User: The target is Protein yippee-like: MGRIFLDHIGGTRLFSCANCDTILTNRSELISTRFTGATGRAFLFNKVVNLQYSEVQDRVMLTGRHMVRDVSCKNCSSKLGWIYEFATEDSQRYKEGRVILERALVRESEGFEEHVPSDNS

The starting minibinder is: GPAAEKREFEAMIREGQRMLREIPPGEYTLRMNAMDLIFSLDFAELMSPAERRKLRRHVREFRRMFRAYLRRLRAARAQ

Predicted complex (target, then binder):
Amino acid sequence: MGRIFLDHIGGTRLFSCANCDTILTNRSELISTRFTGATGRAFLFNKVVNLQYSEVQDRVMLTGRHMVRDVSCKNCSSKLGWIYEFATEDSQRYKEGRVILERALVRESEGFEEHVPSDNS
Amino acid sequence: GPAAEKREFEAMIREGQRMLREIPPGEYTLRMNAMDLIFSLDFAELMSPAERRKLRRHVREFRRMFRAYLRRLRAARAQ
């Protein structure tokens, strides 16, 4: 399929773009199990693949000043959330490099690999 | 105590989720703040007492911001 480089990220529970089903990340990258359930929540991930990024934006949030980039699906350009690039407050630095994906914009599904420990190389 | 505080933060998360459902996608700044606060509240167990006090202030600030949004919405609908 020799198009835009798409990273492979395996696992038993996958998160994909709700619009085009491009695989974005998996449950092992989900930073907190407390992001499960309930409409309107966003997911926080340590690593997400297959994104394209906006220019950096200076956002003054209630929690402090941040530099963020909007993230979109690399395949279909649908907006998905944002990445925290920089936080000015020391107490907020735990966010840096981490990606918020809006729950409504992603689909959670069972992975296609039924025995997880298998080497896929 | 710790259990009561955890329940309080969980109630704030549910409140934020309800508010987020009321905020259309075009209100990006308002939605971003709501999601950022829900994220922060979900991490409250790992914060110091001083950080948790700041977080409570941020929640109160967001409530004011959300009420102001609702007032603007009502004013716009009256025209």

All structures and binding changes discussed here are computational predictions, not measurements.

What happens in the first round, with methionine in place of the binder's Asn33 and arginine in place of its Met35?

Model: Predicted binding is much weaker. In the parent sequence, Asn33 touches target Met61 and Leu62 and hydrogen-bonds to the Leu62 backbone, while Met35 rests on target Trp82. The variant cannot be placed reliably, and neither mutation can be blamed alone.

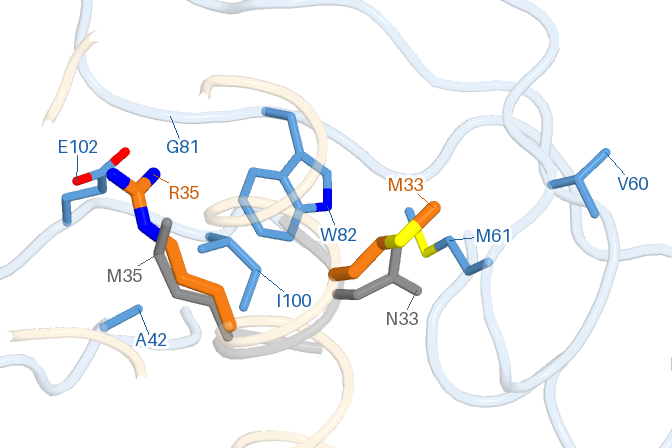
Binder Met33 and Arg35 (orange) are overlaid on the parent's pose and old side chains (gray), with target residues including Met61 and Trp82 in blue. Here and below, any dashes link polar atoms that lie close in one sampled model; only those that persist from model to model count as bonds in the text.

User: What about asparagine in place of Asp36?

Model: This is predicted to be severely damaging. Asp36 hydrogen-bonds to target Thr63 and Tyr84 and forms a salt bridge with target Lys95. Asparagine is similar in shape but neutral, and yields no dependable complex, suggesting that the charge matters.

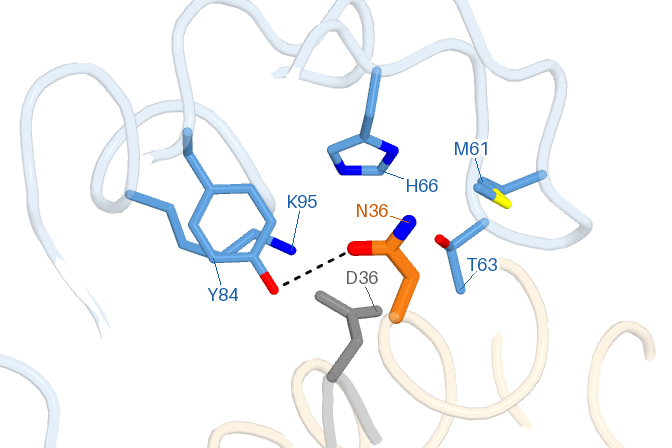
Asparagine replaces binder Asp36 near target Thr63, Tyr84 and Lys95.

User: And glutamate in place of Asp42?

Model: It is predicted to be tolerated, with binding about unchanged. Both acids hydrogen-bond to target Ser32 and pair with target Arg34, so the extra length seems to fit without adding anything. Asp42 stays.

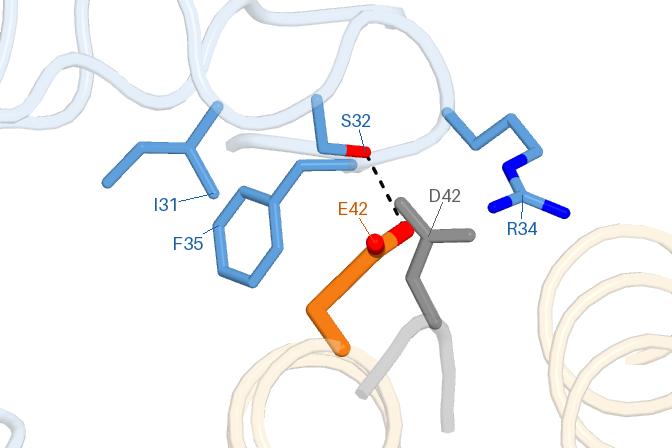
Glutamate replaces binder Asp42 beside target Ser32 and Arg34.

User: How does glutamate in place of Tyr28 fare?

Model: Predicted binding is stronger, and this becomes the parent sequence. Tyr28 only grazes target Arg59, while the glutamate lies near target Asp70, a like charge that cannot explain the gain. New contacts elsewhere may contribute: binder Leu20, Met35 and Ile38 meet target Arg41, Ile100 and Phe35, respectively.

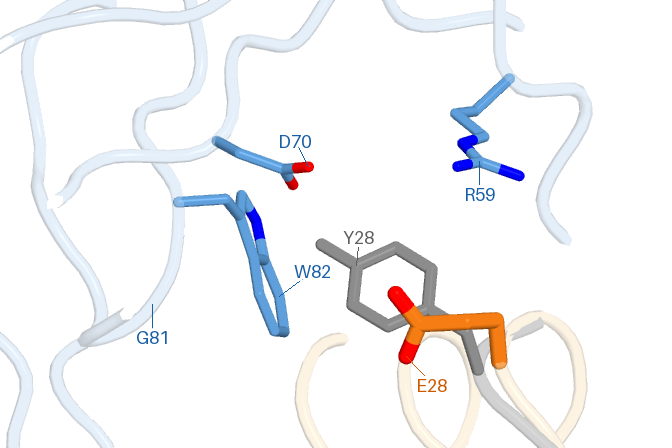
Glutamate replaces binder Tyr28 near target Arg59 and Asp70.

User: What does histidine in place of Asp36 do?

Model: It makes predicted binding far weaker, with no trustworthy bound structure. Bulkier and mostly neutral, histidine probably cannot reproduce aspartate's bonds to target Thr63, Tyr84 and Lys95.

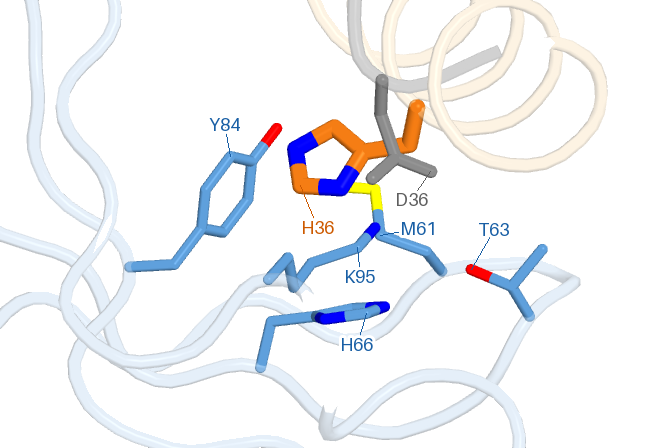
Histidine replaces binder Asp36 among target Thr63, Tyr84 and Lys95.

User: What comes of aspartate in place of Thr29?

Model: The mutation is predicted to be advantageous and is carried forward. Thr29, early in the binder's second helix, has no lasting contact with the target. Aspartate forms a salt bridge with target Arg59, the likely source of the gain.

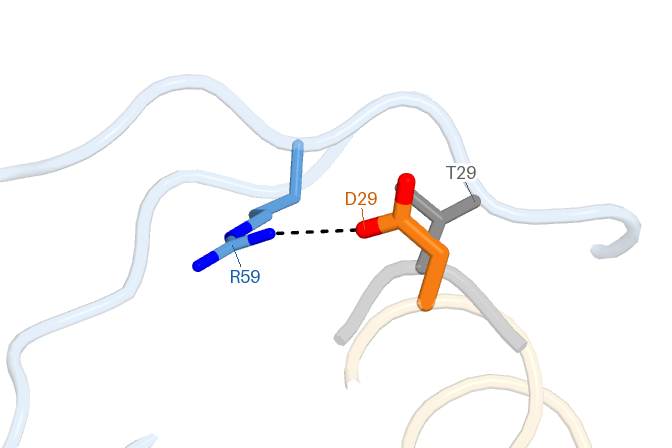
Aspartate replaces binder Thr29 beside target Arg59.

User: And isoleucine in place of Arg31?

Model: Predicted binding is stronger, so Ile31 joins the parent sequence. A salt bridge to target Glu102 gives way to packing against target Arg41, which may prefer a nonpolar neighbour to another positive charge. That arginine also gains contact with binder Met35 and a hydrogen bond to the backbone of binder Ile23, while binder Glu28 no longer sits close to target Asp70.

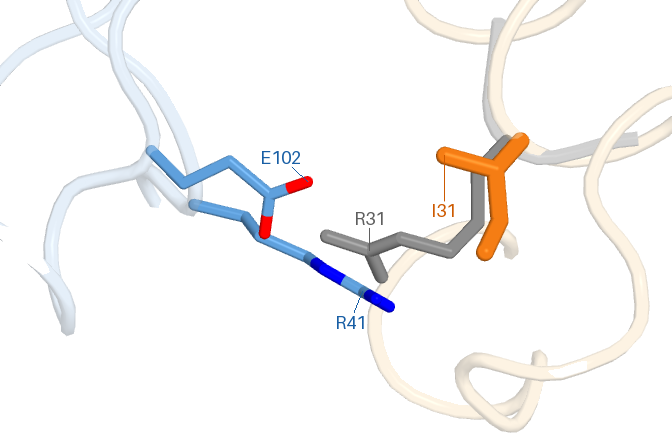
Isoleucine replaces binder Arg31 near target Arg41 and Glu102.

User: How does the round with arginine in place of Glu61 go?

Model: Predicted binding is much weaker. Either side chain leans on target Leu62 from the third helix, so the local contacts do not explain it. Elsewhere, binder Gln17 loses contact with target Thr39, and binder Met35 with target Ile100.

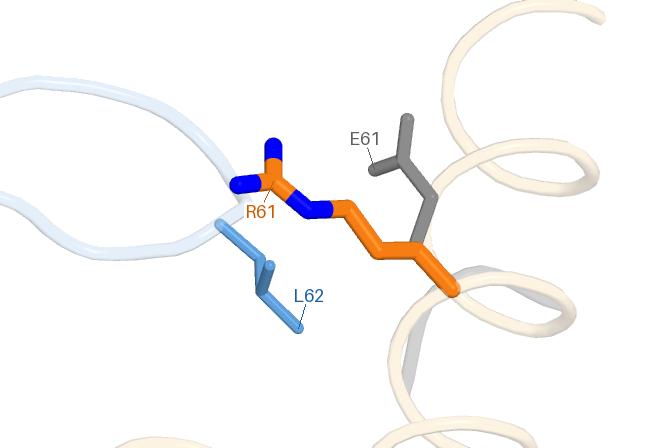
Arginine replaces binder Glu61 next to target Leu62.

User: What about proline in place of Phe39?

Model: It is predicted to be highly damaging. The Phe39 ring nestles among target Leu44, Tyr84, Tyr94, Lys95 and Arg98, whereas the variant finds no convincing placement. Proline removes the ring and, lacking a backbone amide hydrogen, may also distort the second helix.

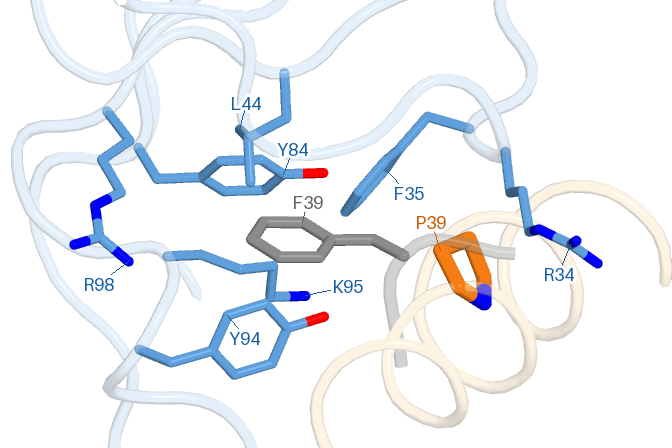
Proline replaces binder Phe39 amid target Leu44, Tyr84 and Tyr94.

User: Suppose there is aspartate in place of Asn33 and tyrosine in place of Asp36?

Model: Predicted binding is far weaker, and how the chains would meet is uncertain. The mutations endanger Asn33's bond to the target Leu62 backbone and remove the charge facing target Lys95. Given the earlier rounds, losing Asp36 could be enough, but this pair does not separate the effects.

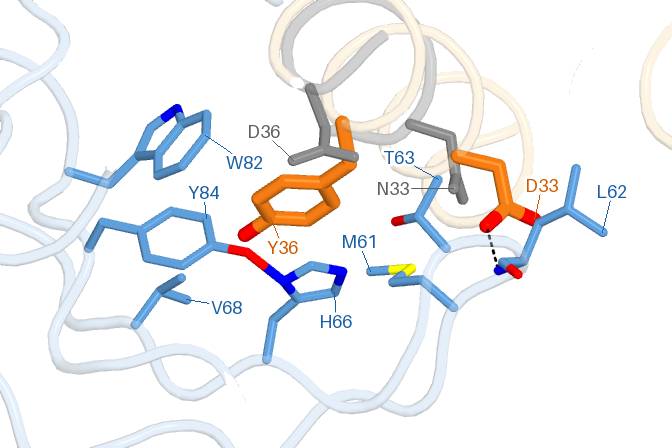
Aspartate and tyrosine replace binder Asn33 and Asp36 near target Leu62, Thr63 and Tyr84.

User: And glutamate in place of Phe39?

Model: This is predicted to be very damaging, leaving no reliable complex. The largely hydrophobic pocket around target Leu44, Tyr84 and Tyr94 probably suits a ring much better than a carboxylate, despite the positive charges nearby.

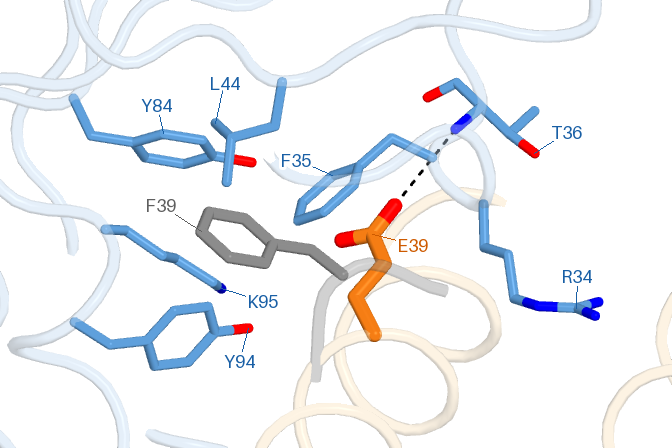
Glutamate replaces binder Phe39 among target Leu44, Tyr84, Tyr94 and Lys95.

User: What follows from tyrosine in place of Asn33?

Model: Much weaker predicted binding. Tyrosine still touches target Met61, but hydrogen-bonds to the backbone of target Val60 and abandons target Leu62. Asparagine's short amide seems better matched to this stretch of backbone.

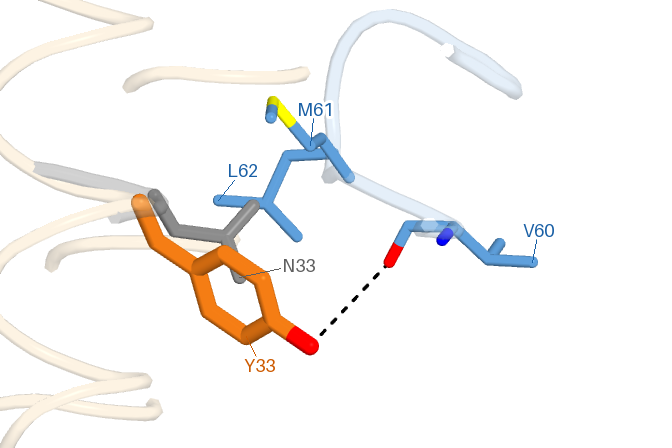
Tyrosine replaces binder Asn33 alongside target Val60, Met61 and Leu62.

User: How about threonine in place of Asp42?

Model: Predicted binding is weaker. Threonine settles against target Phe35, giving up the hydrogen bond to target Ser32 and the salt bridge to target Arg34. Some first-helix contacts also disappear, and new packing elsewhere apparently does not compensate.

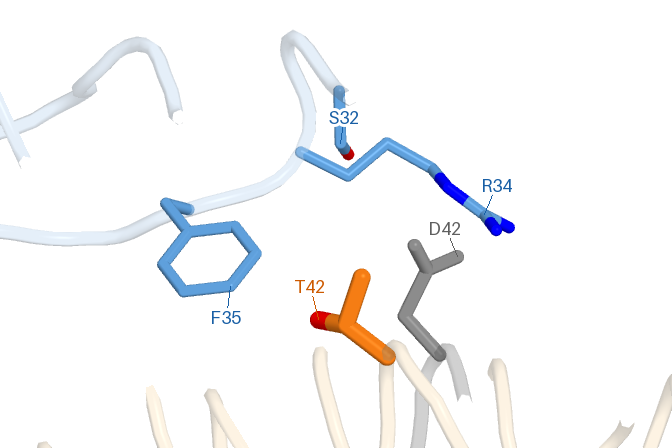
Threonine replaces binder Asp42 near target Ser32, Arg34 and Phe35.

User: What happens with glutamate in place of Leu20?

Model: The mutation is predicted to be severely damaging. Leu20, in the first helix, lies against target Arg41 and hydrogen-bonds to it through its own backbone. Glutamate could in principle pair with arginine, yet holds no stable target contact, suggesting that nonpolar packing is what counts here.

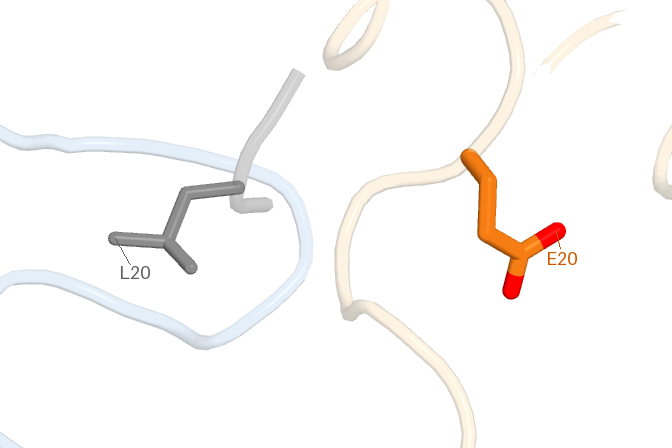
Glutamate replaces binder Leu20, with the old binder overlaid on the new pose and no target residue near enough to draw.

User: And leucine in place of Ile31?

Model: Predicted binding is much weaker. Leucine loses isoleucine's contact with target Arg41, and binder Gln17 and Arg21 stop packing against target Thr39. Since the two side chains are isomers, branching seems to matter beyond hydrophobicity.

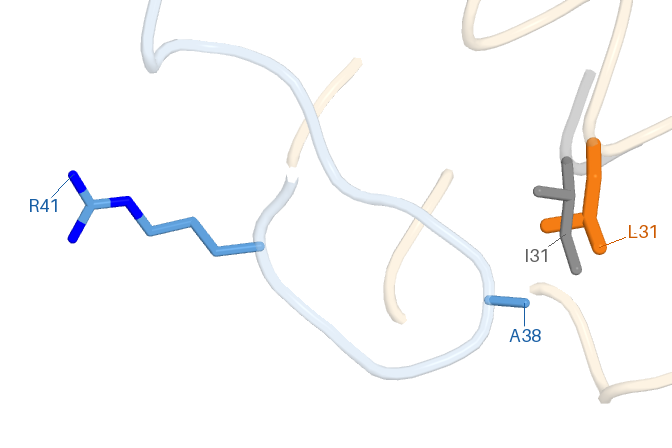
Leucine replaces binder Ile31 near target Ala38 and Arg41.

User: What does tyrosine in place of Phe39 do?

Model: It is predicted to be damaging. The ring keeps its contacts with target Leu44, Tyr84, Tyr94 and Lys95, but packing against target Arg98 becomes a hydrogen bond. Accommodating the hydroxyl may cost more than that bond returns, though the setback is smaller than with proline or glutamate.

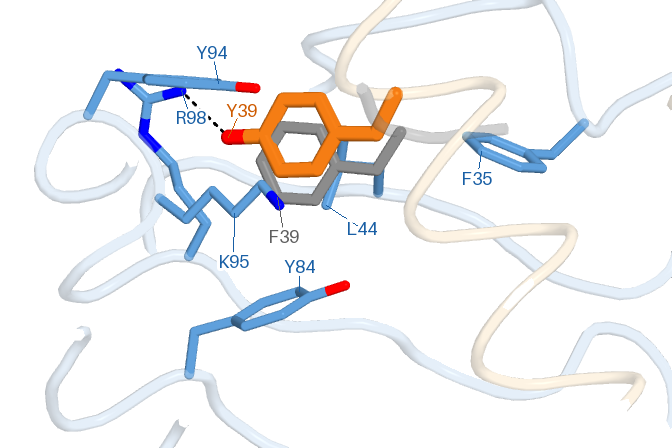
Tyrosine replaces binder Phe39 among target Tyr84, Tyr94 and Arg98.

User: What about glutamine in place of Asp42 with valine in place of Glu61?

Model: Together they give weaker predicted binding. Glutamine reaches target Phe35 and the backbone of target Arg34, but the bond to target Ser32 goes, as do Arg34's salt bridges with binder position 42 and Glu10. Valine retains contact with target Leu62. Lost charge at 42 would fit the threonine result, although neither mutation is isolated.

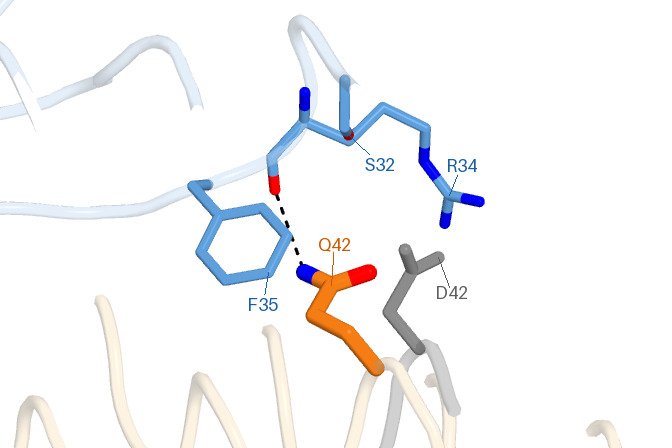
Glutamine replaces binder Asp42 beside target Ser32, Arg34 and Phe35.

User: And glutamine in place of Met35 with tyrosine in place of Phe43?

Model: This pair is predicted to be advantageous, and both are kept. Met35 packs against target Arg41, Ala42, Trp82 and Ile100. Glutamine keeps the Ile100 contact and hydrogen-bonds to target Trp82 and Glu102, which may suit this partly polar patch. Tyr43 stays against target Tyr94 but loses phenylalanine's contact with target Ile31. Elsewhere, binder Gln17 gains a bond to the target Phe35 backbone. The gain cannot be assigned to either mutation alone.

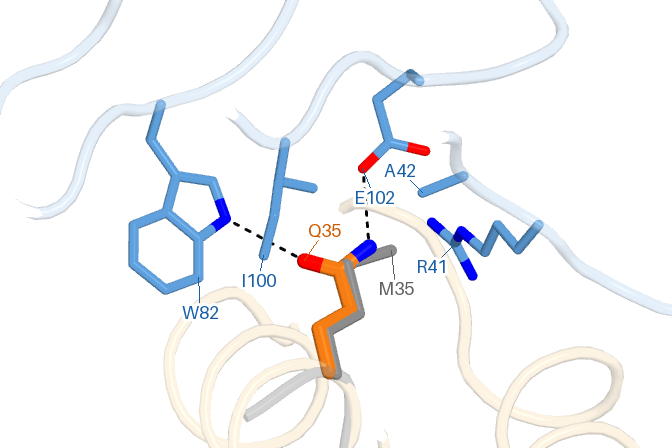
Glutamine replaces binder Met35 near target Trp82, Ile100 and Glu102.

User: Which design comes out best overall?

Model: The one carrying Glu28, Asp29, Ile31, Gln35 and Tyr43. Its predicted binding is much stronger than the starting design's, and its interface is confidently modelled.

Its sequence is: GPAAEKREFEAMIREGQRMLREIPPGEEDLIMNAQDLIFSLDYAELMSPAERRKLRRHVREFRRMFRAYLRRLRAARAQ

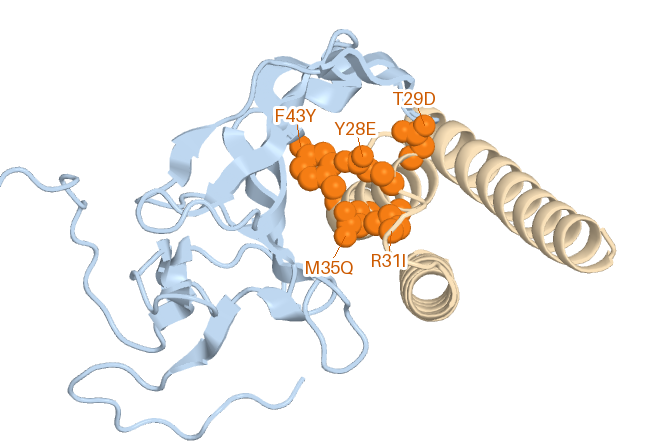
The final complex shows the target in pale blue and the binder in pale orange, with side chains changed from the start as orange spheres.

User: What does this target want from a binder?

Model: The predictions favor an interface centred on the binder's second helix: Asn33 for the target Leu62 backbone, Asp36 for target Thr63, Tyr84 and Lys95, Phe39 for the pocket by target Leu44 and Tyr94, and either acid at 42 for target Ser32 and Arg34.

Around that core, they favor acids at 28 and 29, both paired with target Arg59 in the final model, where Glu28 also reaches target Lys79 but again lies near target Asp70. Target Arg41, by contrast, seems to prefer nonpolar packing from binder Leu20 and Ile31. Binder Gln35 and Tyr43 are favored as a pair.

The predictions argue against neutralizing binder position 36 or 42, replacing the plain ring at 39, or putting tyrosine at 33, glutamate at 20, leucine at 31 or arginine at 61.